Biochemist: Which surface does our minibinder cover on this NLPC/P60 domain endopeptidase from an uncultured Caudovirales phage?

The target is: MDAPLPQWAEQYVGIPYLTHGRDRAGADCWGLIEMIQAEQLGALWPKYEGADWFKGQKPMLIGRDAVLHAAKFNPVTMEEAKLGDGILIRMRGYPFHVGLVLAPGWMIHTLEGVGSCIEDYRSMLWRDRLTGFYRYDA

The starting binder is: MLKPNKYGYVILTVEFRRVGTKIIVRAHGRVPFDKKYDKNSEKAIEEKIEELKKDLGPDWEVLPFGISDDYDL

Predicted starting complex, target first:
């Protein structure tokens, strides 16, 4: 039994990482999800208005809780997670990192130096870095 | 030059493509690594790739792999 990934996911693999990017020429973690949500899932996730906050020199003033509160994200368990849910991921050097659930056990996200990729979020590399799963209440 | 962690392993990342599609996934495993890439390293990598492929199932083909010491992402 293979991962039940949507066929359309193939078009989002290999997009280069680009800070503040939001299209196929380059995307960052939020931009990748925003694009997929709008194009494939009919969901308009909130725009992330802090365009300059990823310059690496400015502290992050907009916390995870403020984004979640303003954006109507409700927590779900890993067992409940399904296509379209967001994953918050702890990573060194990122204020926060997000992935998008494509199927149970599988996410798409983007990494500096790698670009967008589909990964097993239950693997040894990721499972202890997941800080929450969230469903948008459109 | 790779530097295994204090437990003597490095991270193996393998890409797999679902046959007949352009869907590629990345899977990860730990492999023993004793300072140098040698025949023991090659055997451990081959065994881990087969393990990862078995977990995915028969409709996946192995693509090029990489090893790294970036387990502190």
């Amino acid at each position: 039994m293979d991962a039940p990934l949507p066929q359309w996911a193939e078009q989002y693999v290999g997009i280069p990482y680009l800070t503040h990017g939001r299209d196929r020429a380059g995307a960052d973690c939020w931009g990748l999800i925003e694009m997929i949500q709008a194009e494939q899932l009919g969901a308009l996730w909130p725009k992330y208005e802090g365009a300059d906050w990823f310059k690496g020199q400015k502290p992050m003033l907009i916390g995870r809780d403020a984004v979640l509160h303003a954006a109507k994200f409700n927590p779900v368990t890993m067992e409940e997670a399904k296509l379209g849910d967001g994953i918050l991921i702890r990573m060194r050097g990122y204020p926060f990192h997000v992935g998008l659930v494509l199927a149970p056990g599988w996410m798409i996200h983007t990494l500096e130096g790698v670009g967008s990729c589909i990964e097993d979020y239950r693997s040894m590399l990721w499972r202890d870095r997941l800080t929450g799963f969230y469903r948008y209440d459109a | 030059m790779l530097k295994p962690n204090k437990y003597g392993y490095v991270i193996l990342t393998v890409e797999f493509r679902r046959v007949g599609t352009k869907i590629i996934v990345r899977a990860h495993g730990r492999v023993p690594f004793d300072k140098k890439y040698d025949k023991n390293s090659e055997k451990a990598i081959e065994e881990k790739i087969e393990e990862l492929k078995k977990d995915l199932g028969p409709d996946w083909e192995v693509l090029p792999f990489g090893i790294s010491d970036d387990y502190d992402l």

Structural biologist: It covers the target's N-terminal stretch, a strand surface around W106, I118 and E119, and the loop bearing M124 to W126. All structures and binding effects here are predictions from computer-modelled interfaces, not measurements. Position numbers refer to the binder, while names like W106 mean target residues unless stated otherwise.

Biochemist: Round one makes K to N at position 22, V to Q at 25 and H to W at 28. What happens?

Structural biologist: The lysine touches E10, the valine W106 and I118, and the histidine E119 and L125. Predicted binding is far weaker, with no reliable placement. Polar glutamine may suit the hydrophobic patch poorly, but no mutation is isolated.

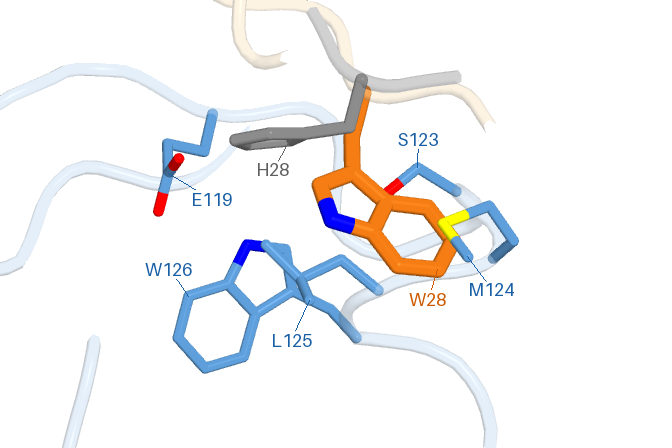
H to W at position 28, overlaid on the earlier pose near E119 and L125, with old side chain gray, new orange and target blue. Here and below, any dashes link polar atoms that lie close in one sampled model; the description keeps to bonds found in a majority of the models.

Biochemist: And K to I at position 22, V to A at 25 and L to E at 56?

Structural biologist: The lysine meets E10, while valine and leucine both lean on W106. This ranks far worse and docks uncertainly, perhaps because W106 loses nonpolar cover.

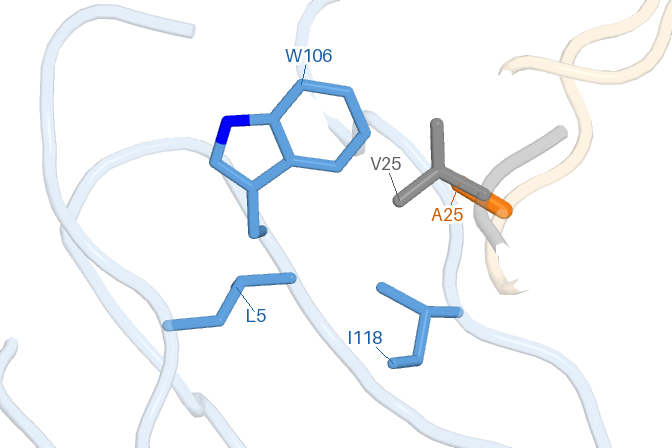
V to A at position 25, beside W106 and I118.

Biochemist: What about R to Q at position 18, K to D at 22 and K to E at 39?

Structural biologist: The arginine hydrogen-bonds to A3's backbone, position 22 touches E10, and 39 has no steady partner. The modelled interface deteriorates. Glutamine only grazes Q7, and aspartate keeps the backbone bond to E10 but probably repels its charge.

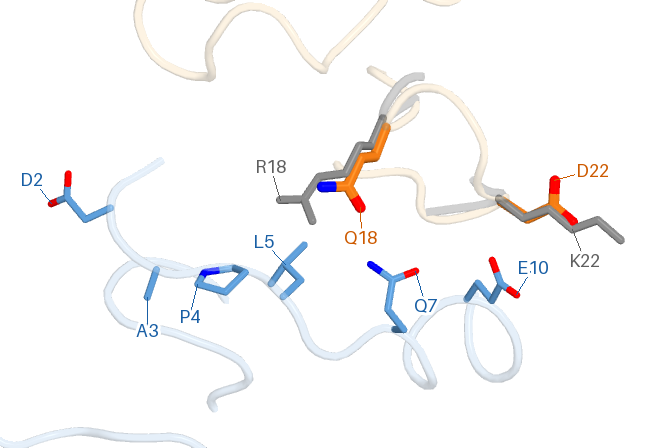
K to D at position 22 and R to Q at 18, near Q7 and E10.

Biochemist: Next, R to L at position 18, L to E at 56 and Y to F at 71?

Structural biologist: The arginine bonds to A3 and the leucine touches W106; the tyrosine lacks lasting contacts. This is a far poorer predicted binder, without a dependable pose. Charge beside W106 is again a suspect.

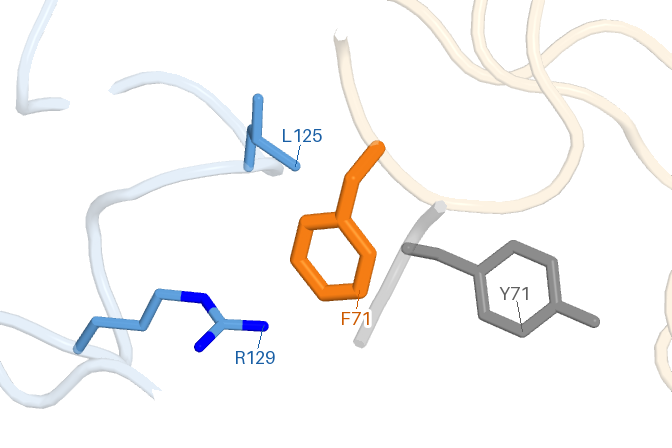
Y to F at position 71, overlaid on the earlier pose near L125 and R129.

Biochemist: What does L to T at position 73 do alone?

Structural biologist: This terminal leucine rests on L125 and W126, its backbone bonding to R129. Predicted binding is weaker. Threonine's backbone bonds to R92 instead, apparently too little compensation for the lost packing.

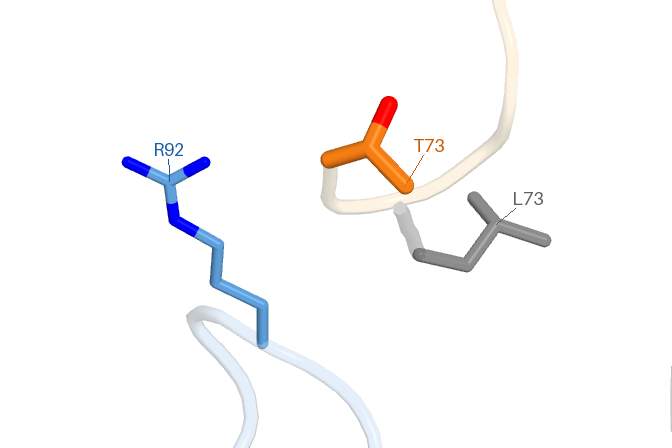
L to T at position 73 near R92, with the old binder overlaid on the new pose.

Biochemist: And I to L at position 23?

Structural biologist: The isoleucine, in a loop, lies against E10. The modelled interface improves, making this the incumbent, our best so far. Leucine also reaches A9, while binder R18 and T21 engage Q7 and binder W60 meets L5. Moving the side chain's branch probably seats the loop better.

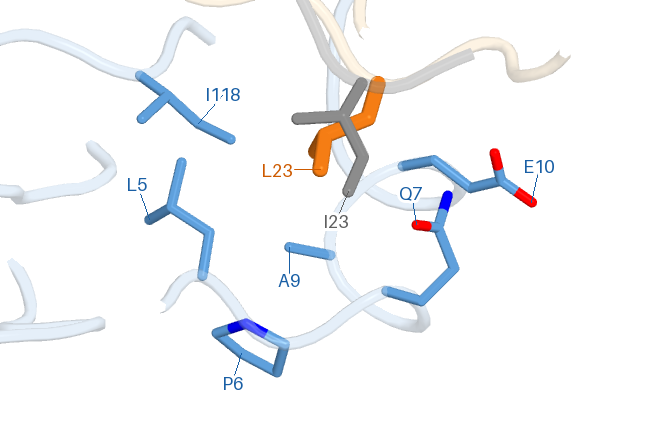
I to L at position 23, beside A9 and E10.

Biochemist: From there, I to T at position 24, Y to L at 71 and D to N at 72?

Structural biologist: The isoleucine brushes V13 and I118, the tyrosine now touches L125, and the aspartate forms a salt bridge with R92. Predicted binding is about unchanged, so the incumbent stays. Both tail contacts fade, suggesting they contribute little.

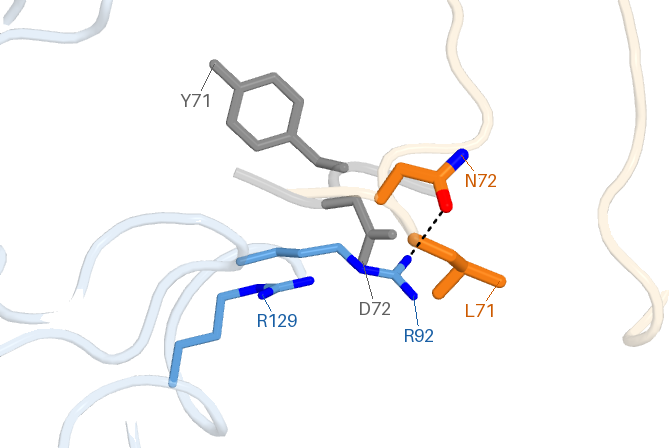
Y to L at position 71 and D to N at 72 near R92 and R129, with the old binder overlaid on the new pose.

Biochemist: How about K to N at position 22, V to I at 25 and P to S at 64?

Structural biologist: The lysine contacts E10, the valine W106 and I118, and the proline nothing consistently. This ranks better, and all three carry forward. Asparagine retains the backbone bond, and binder D55 gains one with M1. Isoleucine may fill valine's patch more fully, though the credit cannot be divided.

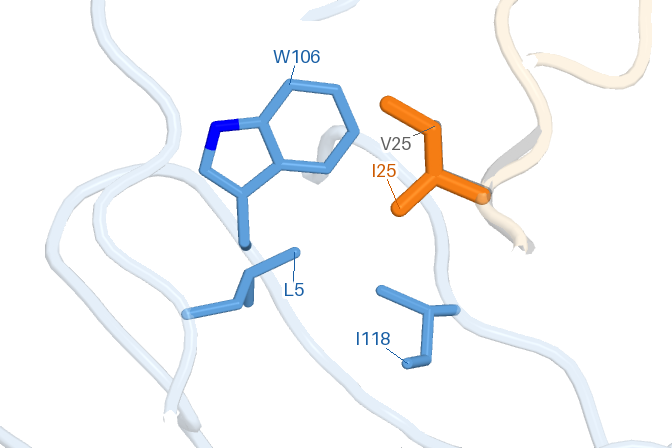
V to I at position 25, beside W106 and I118.

Biochemist: Then L to F at position 23, R to Y at 30 and Y to R at 71?

Structural biologist: The leucine now nestles among L5, Q7, A9 and E10; the arginine touches M124, the tyrosine L125. Predicted binding is far weaker. Phenylalanine trades A9 for I118, and binder R18 loses its bonds to A3 and L5, so the ring may displace the loop.

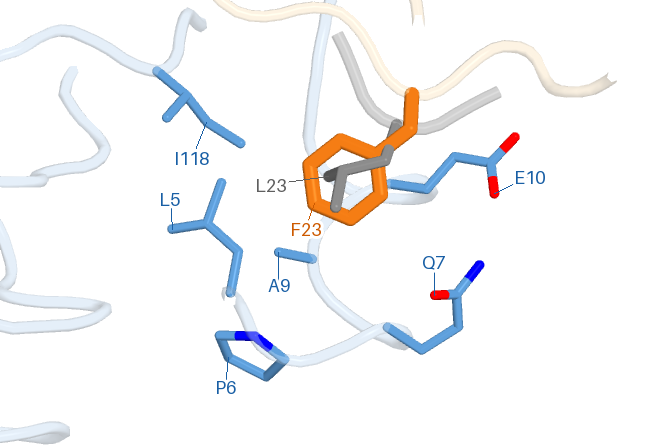
L to F at position 23, among L5, A9 and I118.

Biochemist: And H to M at position 28, Y to V at 71 and L to Y at 73?

Structural biologist: The histidine hydrogen-bonds to E119, the tyrosine meets L125, and the leucine's backbone bonds to R129. This ranks worse. The new tyrosine covers M91, L125 and W126, but methionine forfeits the E119 bond, which may matter more.

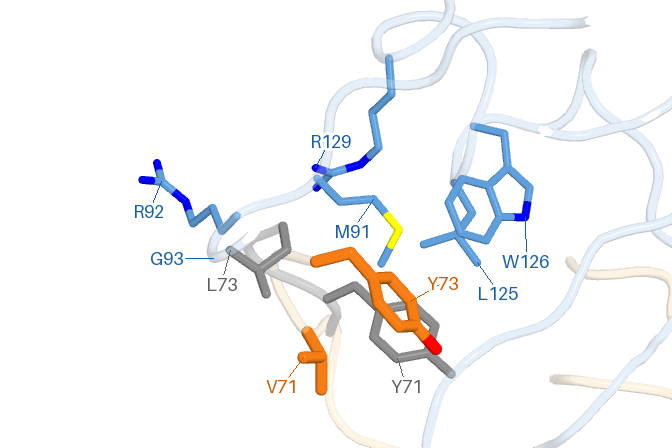
L to Y at position 73 and Y to V at 71, near M91, L125 and W126.

Biochemist: What of I to W at position 25, H to R at 28 and Y to W at 71?

Structural biologist: The isoleucine sits on W106 and I118, the histidine bonds to E119, and the tyrosine touches L125. The modelled interface deteriorates sharply, leaving no trustworthy arrangement. Tryptophan may overcrowd position 25.

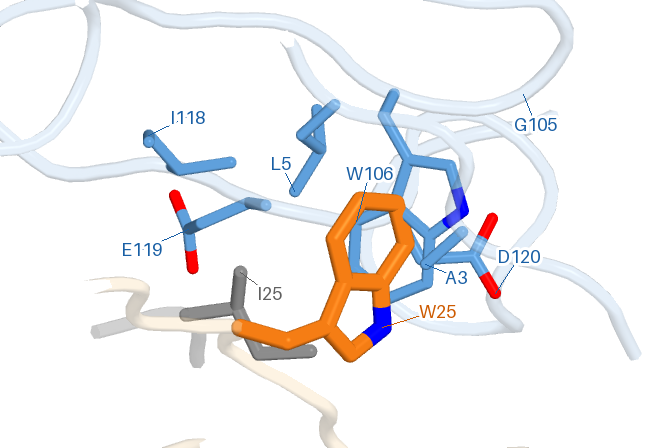
I to W at position 25, overlaid on the earlier pose near W106 and I118.

Biochemist: Next, L to R at position 23, R to L at 26 and H to N at 28?

Structural biologist: The leucine occupies the niche by A9; the arginine and histidine both engage E119, by salt bridge and hydrogen bond respectively. This ranks far worse and cannot be placed reliably. Burying a charge and removing the salt bridge could both hurt.

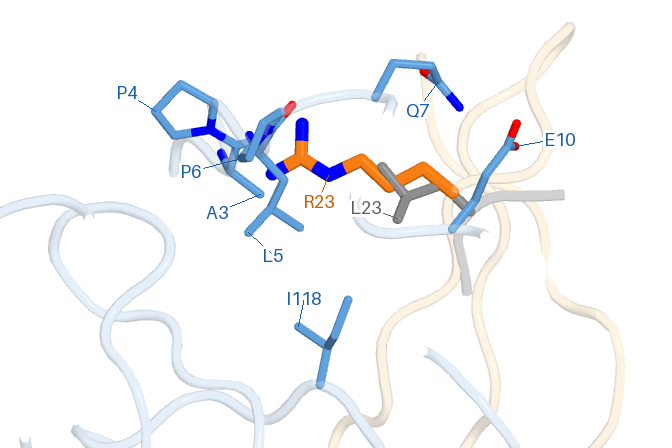
L to R at position 23, overlaid on the earlier pose near L5 and E10.

Biochemist: And L to Y at position 23, R to K at 26 and H to Y at 28?

Structural biologist: The same niche and E119 contacts are involved. Predicted binding is again far weaker, with the pose unresolved. Lysine preserves the charge, so ring bulk or lost hydrogen-bond geometry may be responsible.

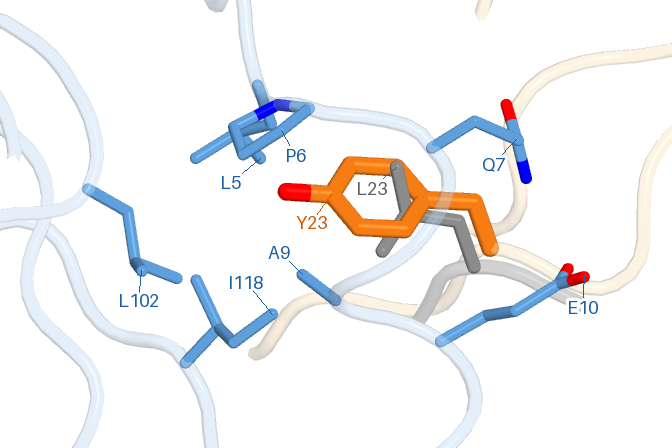
L to Y at position 23, overlaid on the earlier pose near A9 and E10.

Biochemist: What about just L to E at position 23?

Structural biologist: The leucine contacts L5, Q7, A9 and E10. The variant is a far poorer predicted binder, with no convincing pose. This mutation suffices alone, probably by putting negative charge into a snug site beside E10.

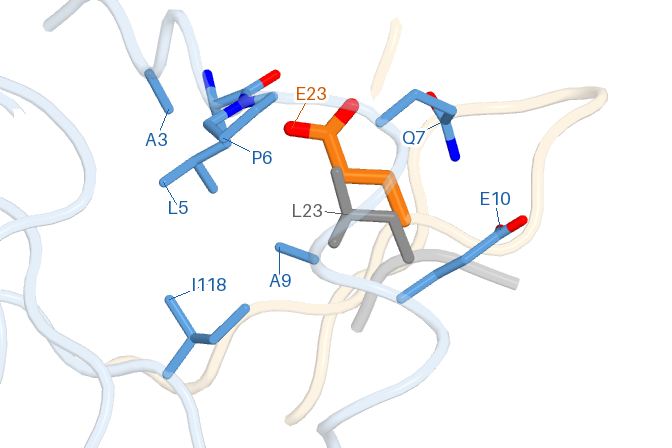
L to E at position 23, overlaid on the earlier pose near A9 and E10.

Biochemist: Then D to H at position 55, Y to L at 71 and L to F at 73?

Structural biologist: The aspartate and leucine make backbone bonds to M1 and R129 respectively, and the tyrosine touches L125. This ranks about level and is not kept. Both bonds survive, and phenylalanine adds packing against M91, L125 and W126. The contacts don't explain why that brings no gain.

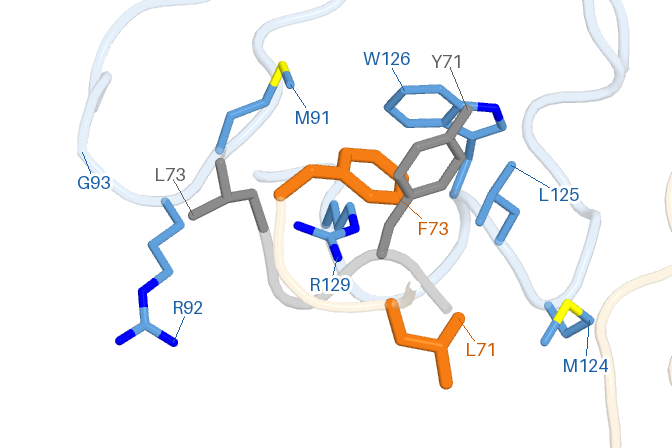
L to F at position 73 and Y to L at 71, near L125, W126 and R129.

Biochemist: And R to Q at position 18, D to E at 55 and Y to L at 71?

Structural biologist: The arginine bonds to A3, L5 and Q7, the aspartate to M1, and the tyrosine meets L125. Predicted binding hardly changes, and the incumbent stands. The M1 and L125 contacts persist while glutamine merely skims Q7, so arginine's bonds appear dispensable here.

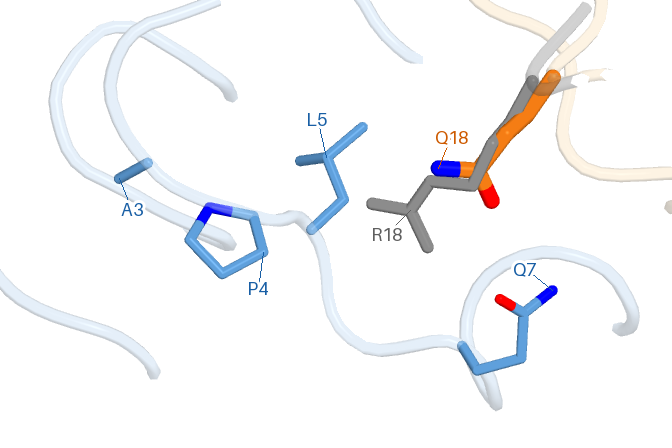
R to Q at position 18, near A3, L5 and Q7.

Biochemist: How about L to T at position 23, I to M at 24 and G to S at 29?

Structural biologist: The leucine fills its niche, the isoleucine grazes V13 and I118, and the glycine just reaches M124. This ranks far worse, with uncertain docking. Threonine may be too small and polar for the niche.

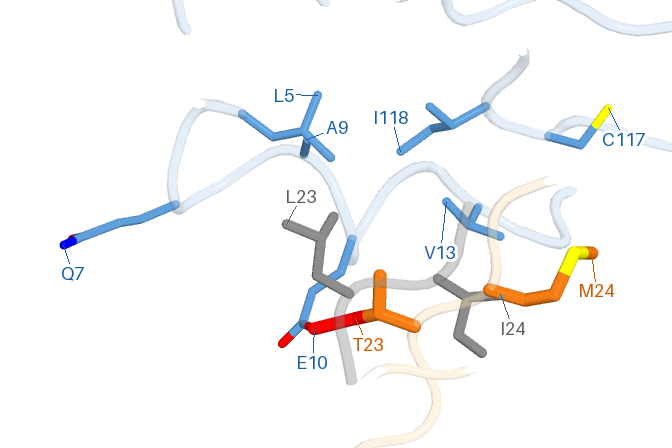
L to T at position 23 and I to M at 24, near A9, V13 and I118.

Biochemist: And Y to D at position 7, A to V at 27 and R to L at 30?

Structural biologist: Only the arginine has a steady partner, M124. Predicted binding is stronger, and all three are kept. Leucine maintains that contact, valine reaches W106, and binder H28 and L56 gain S123 and M1 respectively. Added hydrophobic packing plausibly helps, though this round isolates no mutation.

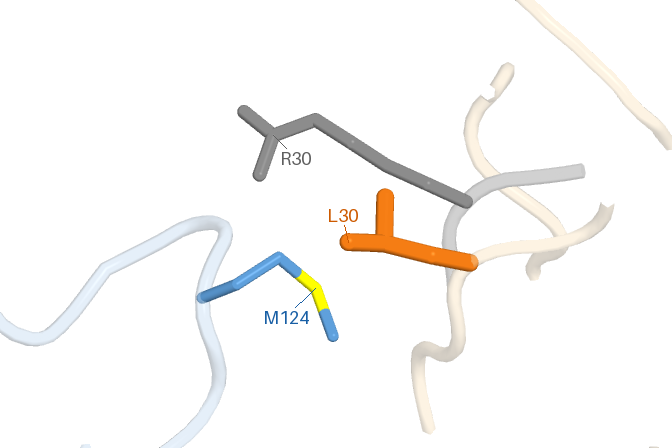
R to L at position 30, beside M124.

Biochemist: Which design is best overall?

Structural biologist: That one, a far better predicted binder than the start. It carries the new binder residues D7, N22, L23, I25, V27, L30 and S64.

Its sequence is: MLKPNKDGYVILTVEFRRVGTNLIIRVHGLVPFDKKYDKNSEKAIEEKIEELKKDLGPDWEVLSFGISDDYDL

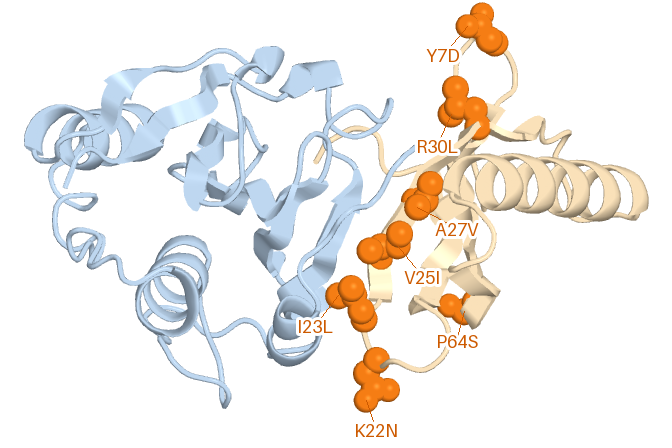
The final complex, with target pale blue, binder pale orange and side chains that differ from the start as orange spheres.

Biochemist: So what does this target want?

Structural biologist: The predictions most clearly favor leucine at position 23, against L5, Q7, A9 and E10. They also favor a large hydrophobic residue over threonine at 73, by L125 and W126. Grouped mutations suggest moderately sized aliphatic residues at 25, 27 and 56 around W106, arginine at 26 and histidine at 28 for E119, and leucine at 30 on M124. The backbone at 26 pairs with I118, while positions 18, 55, 71 and 72 look more tolerant.

The predictions argue against charged, aromatic or small polar residues at 23 and, less certainly, against acids at 22 or 56 and tiny, polar or very bulky side chains at 25.